Fitting a minibinder to a DUF1905 domain-containing protein

The site on this DUF1905 domain-containing protein poses a problem of mixed chemistry: its strands and loops present aromatic rings, hydroxyls, positive charges and bare backbone side by side. A binder has to compensate each group it buries for the water that group loses.

The target sequence is: MWPLRARTGEGSTAVDVTGEIVHWRGPSPFHFVRLPDELAAEVAEVSRDVTYGWGMVPVDAALGATRWTTSLFPKNGGYLLPVKDVVRRTEGVDVGDVVTVSMEIRVRR

The 83-residue starting minibinder is: DKKMEKKLKEVVKVIREEFLEYKERKRKEGLDAELRFGAYIADDGEGIEVHLALEVNGELELVEFFTVKDAEEARRRMRRILR

Backbone model:
Amino acid sequence: MWPLRARTGEGSTAVDVTGEIVHWRGPSPFHFVRLPDELAAEVAEVSRDVTYGWGMVPVDAALGATRWTTSLFPKNGGYLLPVKDVVRRTEGVDVGDVVTVSMEIRVRR
Amino acid sequence: DKKMEKKLKEVVKVIREEFLEYKERKRKEGLDAELRFGAYIADDGEGIEVHLALEVNGELELVEFFTVKDAEEARRRMRRILR
């Protein structure tokens, strides 16, 4: 159970996102993990209270020994968690792998 | 750091300005463009990190991650991105 509202107070806590790495092949291709629906719903509720700017939810992410800063992208009623190329190369993961990413919503204010 | 906070606000303003101009051009072409973005002082304190996603008619057209030093660089980058 990851009730993000209870976790987004002072000193937010990390949650795990488990999913398959997928590749989006657009003009600016990237790789991502889609949040499970239940976690995405919790993020949507929290995002109304912590979002700075236009719809992105800033997070700190970790996979294995590698950490990076990114933002959750709202898409099709859910959220995508980008996995940067350097992270994939460093951790030896690729499209089709199921990974667990630790993420923590960054409090901007 | 008040200097970096000012730069952040200026970068955000430029991103908004460039997108709104682009959105109007797309509207005249019959297309509905939307931008999602966040801007943050980079972890090393030496720039402004920008994350953005552009949708046109509900379809994701591009995703960009980049760092800029100031609003002038942000404007040049946005004009290249939003051609």

Every structure and binding outcome here is computed rather than measured. Each step makes its replacements in the running best, initially the starting design, which the model cannot place on the target with confidence.

1. Given R36S+G38A, the model expects greatly improved binding. The binder now settles into a defined position, with two first-strand residues against the target's Met56: Ser36, which also meets target Pro74, and Ala38, which also meets target Pro58. Removing a bulky charge may let the surfaces close, and the new methyl may fill a gap, but the effects cannot be separated. This becomes the running best.

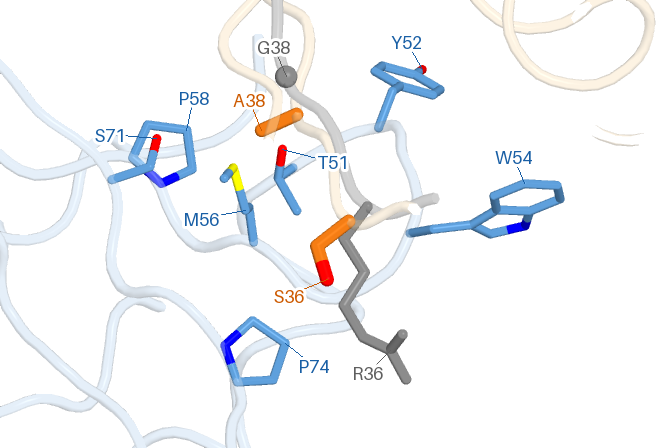
R36S+G38A near target Met56, Pro58 and Pro74, with old side chains gray, new ones orange and target residues blue. Each close-up shows one of several predicted models, with close polar atoms joined by dashes; some don't hold up in repeat predictions, and the text doesn't count them.

2. The G58Y+L60E variant probably binds less strongly, the model says. The binder's Gly58 backbone hydrogen-bonds to target Lys75, whereas Tyr58 finds no lasting partner. Binder Leu60 lies against target Trp24 and Phe30 and pairs its backbone with Arg25 and Ser28; Glu60 keeps only Trp24. A carboxylate plausibly suits these rings poorly, and the loop may need glycine's flexibility. Neither replacement is kept.

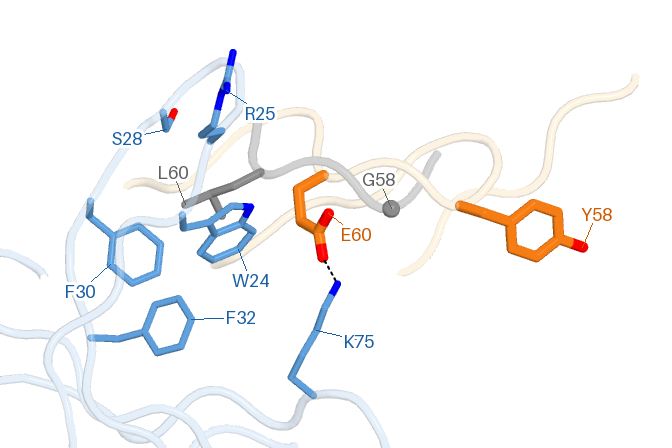
G58Y+L60E with target Trp24, Arg25, Ser28, Phe30 and Lys75.

3. According to the prediction, A38R+E61Q makes the binder far worse at holding the target. No reliable binding position remains. Binder Glu61 only grazes the target, so the likelier cause is arginine crowding the space that Ala38 occupies against target Met56 and Pro58. The running best stands.

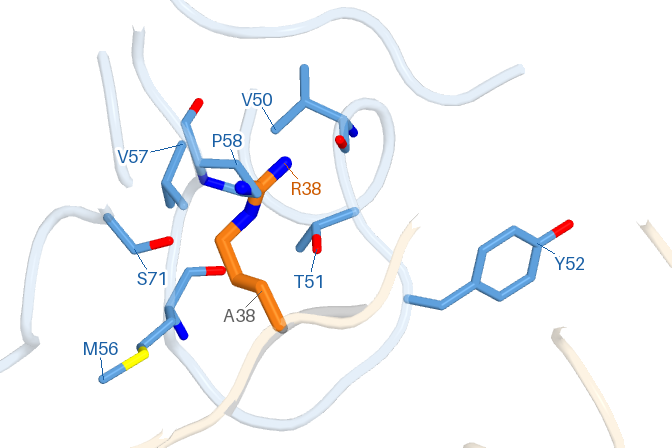
A38R, overlaid on the earlier design's pose, near target Met56 and Pro58.

4. Given D43S+E61K, the model expects diminished binding. The binder's loop residue Asp43 forms a salt bridge with target Arg106, which serine gives up. Binder Lys61 stays peripheral, like the glutamate before it. Both replacements make the binder more positive, which may be unwelcome at a site bearing several lysines and arginines. Both are dropped.

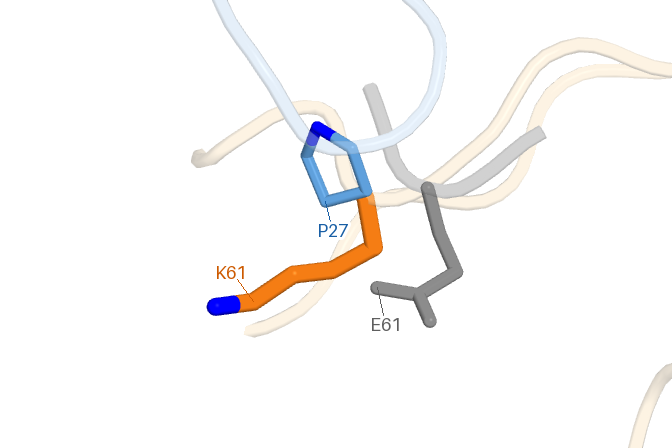
E61K beside target Pro27.

5. The R16K+L62A variant is predicted to bind more strongly. In the binder's first helix, lysine rests on target Trp54 just as arginine does, and in its third strand, alanine brushes target Ser28 as leucine does. These contacts do not explain the gain. The pair joins the running best.

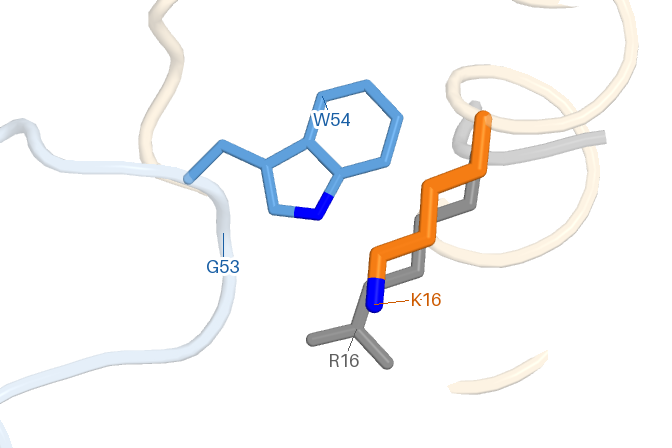
R16K beside target Gly53 and Trp54.

6. According to the prediction, E61Y+V63L makes the binder better at holding the target. On its third strand, Tyr61 takes over glutamate's contact with target Pro27, and Leu63 reaches target Phe30, Phe32 and Pro82, where valine reaches only Phe30. A ring against proline and a longer aliphatic chain among phenylalanines could both bury more nonpolar surface. Both are carried forward.

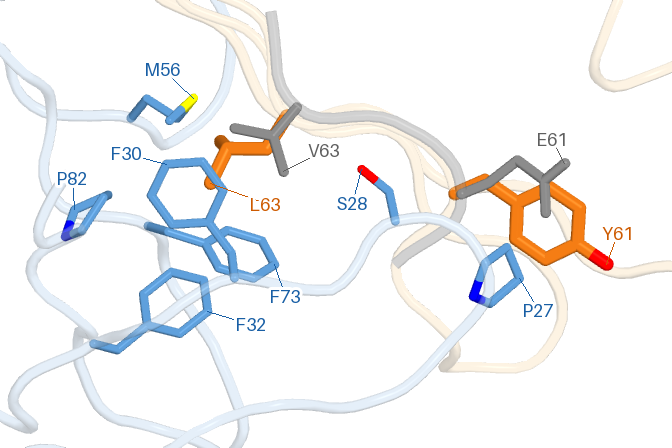
E61Y+V63L with target Pro27, Phe30, Phe32 and Pro82.

7. Given Y40D+A53I, the model expects sharply diminished binding. The binder's first-strand Tyr40 lies against target Pro58 and Arg106, while aspartate merely skims the target's C-terminal tail. On the binder's second strand, Ile53 adds target Trp24 and Phe32 to alanine's partners, Met56 and Phe73. That extra bulk may crowd the interface, or simply fail to repay the lost ring. The pair is discarded.

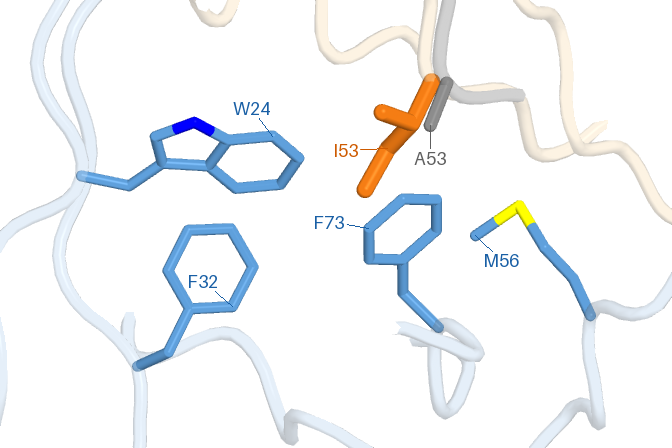
A53I among target Trp24, Phe32, Met56 and Phe73.

8. The F37Y+H51N variant probably binds less strongly, by the model's estimate. Binder His51, on the second strand, hydrogen-bonds to target Ser71 and the Thr70 backbone; asparagine keeps only the Ser71 bond. Binder Tyr37 preserves phenylalanine's contacts with target Gly53 and Trp54, but the binder's Lys16, Phe19 and Leu20 all leave Trp54, perhaps displaced by the added hydroxyl. Neither is retained.

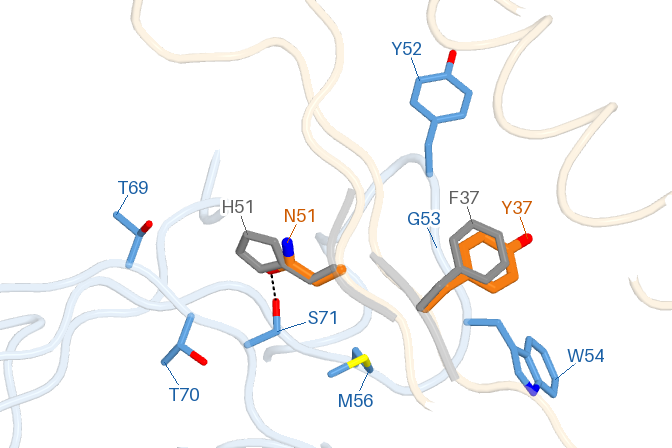
F37Y+H51N with target Trp54, Met56, Thr70 and Ser71.

9. According to the prediction, D1S+Y40F leaves the binder about as good at holding the target. Its N-terminal residue loses only a glancing contact with target Arg109. Binder Phe40 still covers target Pro58 and Arg106, which suggests that the tyrosine hydroxyl is dispensable. The running best is unchanged.

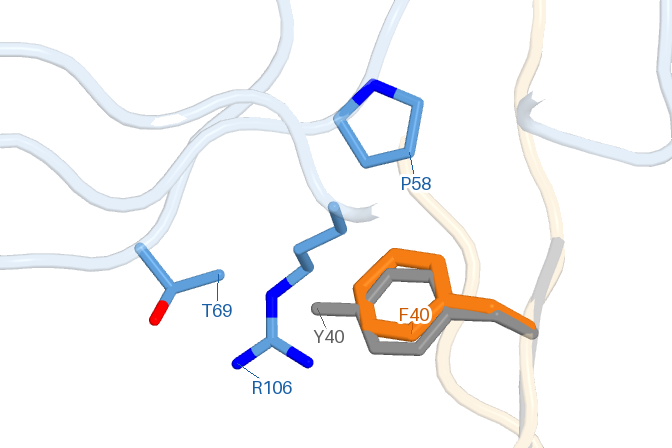
Y40F near target Pro58, Thr69 and Arg106.

10. Given F37Y+F65A, the model expects much weaker binding. The binder's third-strand Phe65 spans target Phe30, Thr70, Pro82 and Lys84, and alanine reaches none of them, presumably leaving a hollow. The binder's helix also leaves target Trp54 again, which points to Tyr37 as the cause of that shift. Both phenylalanines stay.

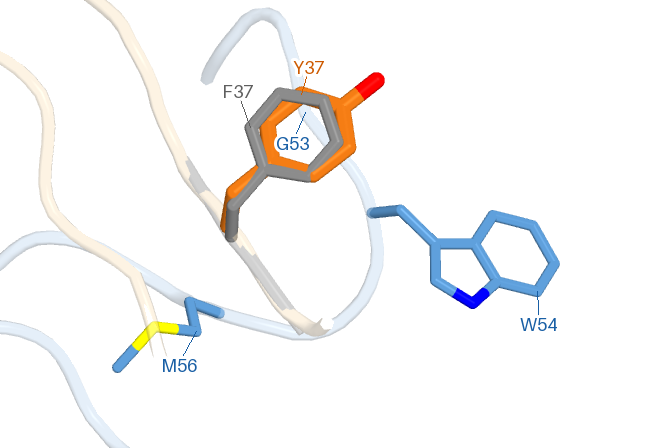
F37Y beside target Gly53, Trp54 and Met56.

11. The K16H+H51F variant is predicted to bind far less strongly. Binder His16 still meets target Trp54, although the binder's Leu20 and Leu35 no longer do. Binder Phe51 has the same neighbours as histidine but cannot make its hydrogen bonds to target Thr70 and Ser71. Covering those polar groups without a partner is a likely cost. The variant is set aside.

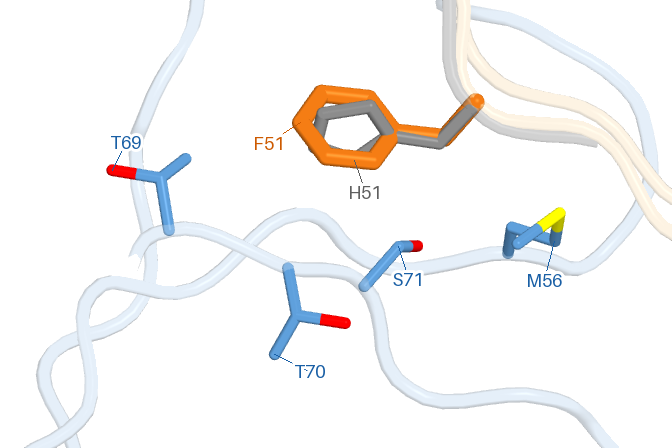
H51F against target Met56, Thr69, Thr70 and Ser71.

12. According to the prediction, Y40S+A53T makes the binder much worse at holding the target. Its Ser40 loses target Pro58 and Arg106, and its Thr53 keeps Phe73 but not Met56. Binder Leu63 and Phe65 shed some packing too. As in step 7, a lost ring comes with a branched residue at 53, so either could be responsible. Neither goes forward.

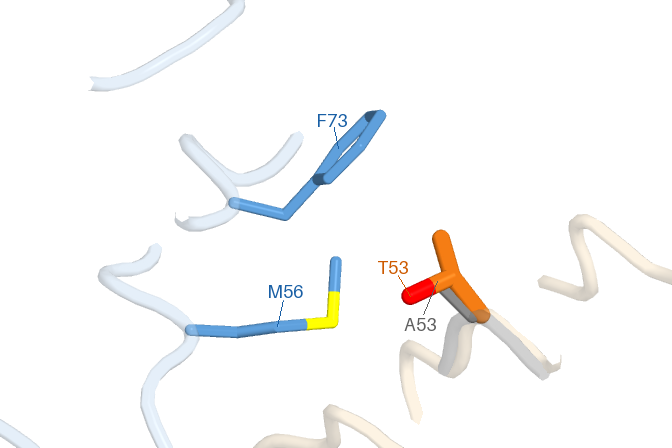
A53T beside target Met56 and Phe73.

13. Given Y40D+L63K, the model expects greatly diminished binding. Binder Asp40 trades target Pro58 and Arg106 for Arg108, while binder Lys63 holds on to target Phe30 but loses Phe32 and Pro82. Both put a charge where nonpolar packing seems to be preferred. The running best stands.

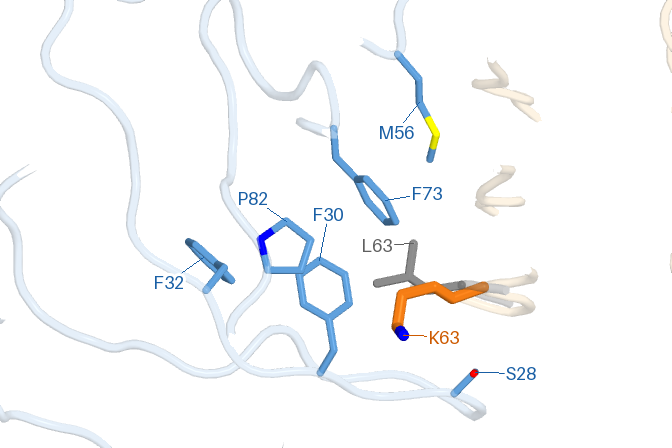
L63K near target Phe30, Phe32 and Pro82.

14. The E5R+Y40F variant probably binds about as strongly, in the model's view. The salt bridge from the binder's helical Glu5 to target Arg109 disappears, apparently at little cost. Binder Phe40 again keeps target Pro58 and Arg106, here adding Thr69, which supports the ring as the useful feature. The pair is not adopted.

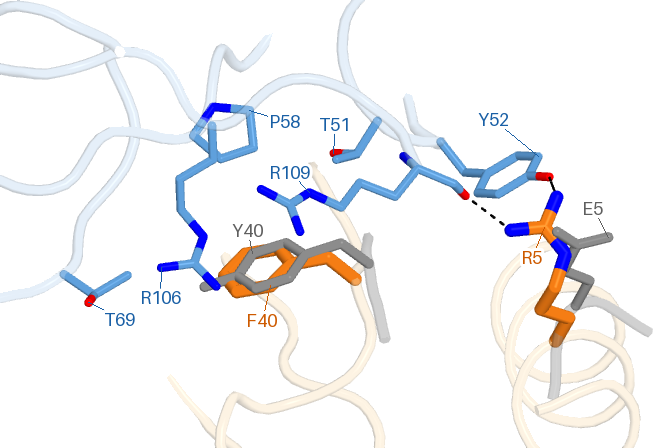
E5R+Y40F with target Pro58, Thr69, Arg106 and Arg109.

15. According to the prediction, A39S+I41M makes the binder scarcely better or worse at holding the target. Its first-strand residue 39 bonds to target Tyr52 backbone to backbone, which serine can do as well as alanine. Binder Met41 gives up only a faint touch on target Arg109. Nothing is carried forward.

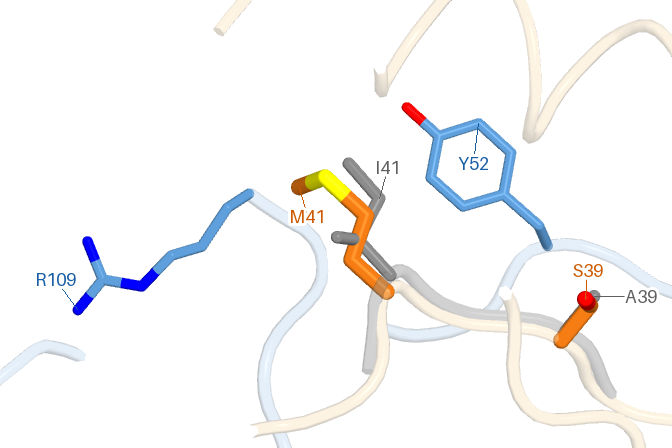
A39S+I41M near target Tyr52 and Arg109.

16. Given A39D+I41V, the model expects essentially unaltered binding. Binder Asp39 exchanges the backbone bond to target Tyr52 for hydrogen bonds to Thr51, while the binder's Glu5 and Lys16 pick up bonds to Tyr52, possibly compensating. Binder Val41 makes no persistent contact. The running best remains as it is.

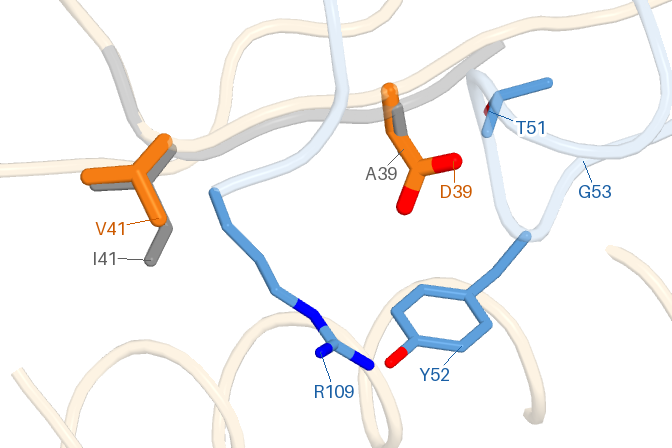
A39D+I41V near target Thr51, Tyr52 and Arg109.

17. The A38G+H51D variant is computed to bind far less strongly. Without its methyl, binder residue 38 loses target Pro58 and hardly reaches Met56. Binder Asp51 still hydrogen-bonds to target Ser71 but loses Met56, Thr69 and Thr70. Both replacements strip packing from Met56, and a partly buried carboxylate may add to the penalty. Both are dropped.

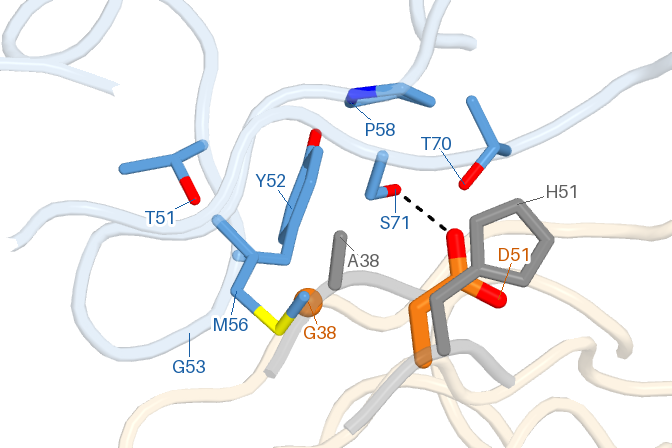
A38G+H51D with target Met56, Pro58, Thr70 and Ser71.

18. According to the prediction, K16R+F65E makes the binder far worse at holding the target. Its Arg16 stays on target Trp54, though this undoes half of step 5. Its Glu65 gains a hydrogen bond to target Thr70 and a salt bridge to Lys84 but abandons Phe30 and Pro82. The polar bonds seem a poor exchange for a buried ring. Neither replacement is kept.

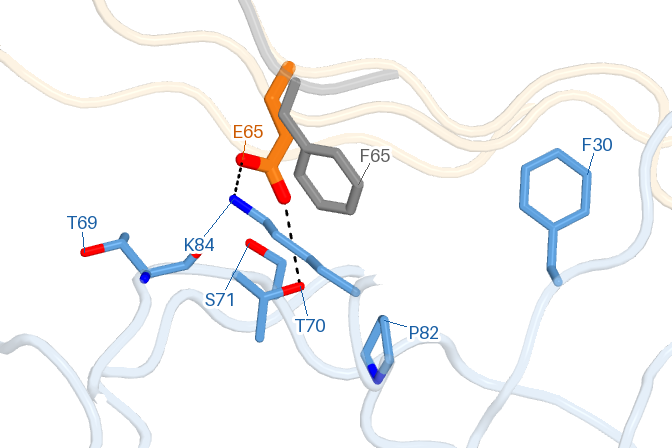
F65E among target Phe30, Thr70, Pro82 and Lys84.

The best design overall comes from step 6. It carries R16K+R36S+G38A+E61Y+L62A+V63L, has a confidently modelled interface, and is predicted to bind far better than the start.

Its sequence is: DKKMEKKLKEVVKVIKEEFLEYKERKRKEGLDAELSFAAYIADDGEGIEVHLALEVNGELYALEFFTVKDAEEARRRMRRILR

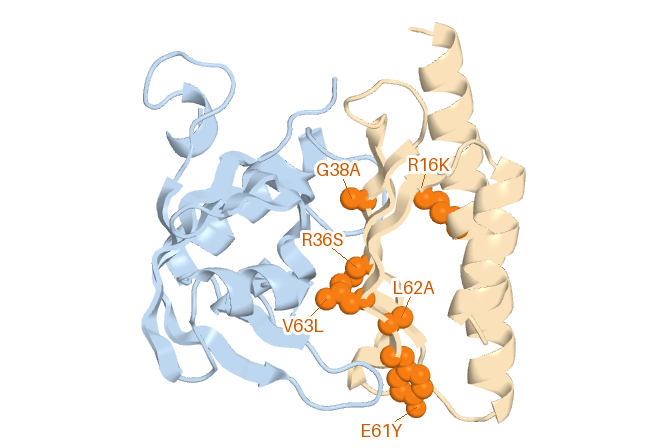
The final complex, with the target pale blue, the binder pale orange and side chains that differ from the start as orange spheres.

Because the replacements come in pairs, the preferences at single positions are inferences. Over the target's Met56, the predictions favor small binder residues: Ser36, Ala38 and Ala53, with the methyl at 38 apparently preferable to both glycine and arginine. Nearby they favor binder His51, which packs while hydrogen-bonding to target Thr70 and Ser71.

Around this centre, they favor nonpolar cover. Binder Phe37 and the helical Lys16, Phe19 and Leu20 surround target Trp54, and tyrosine or phenylalanine at binder position 40 lies on target Pro58. Binder Leu60, Leu63 and Phe65 cover the target's phenylalanines and Pro82, with binder Tyr61 on target Pro27. Backbone pairing from binder positions 37, 39 and 60, and the salt bridge from binder Asp43 to target Arg106, complete the interface.

Binder positions 1, 5, 39 and 41 tolerate the replacements tried. The predictions argue against extra bulk at 38 or 53, a hydroxyl on the ring at 37, replacing His51, losing the ring at 40 or 65, and charges at 60, 63 or 65, even where a new salt bridge forms.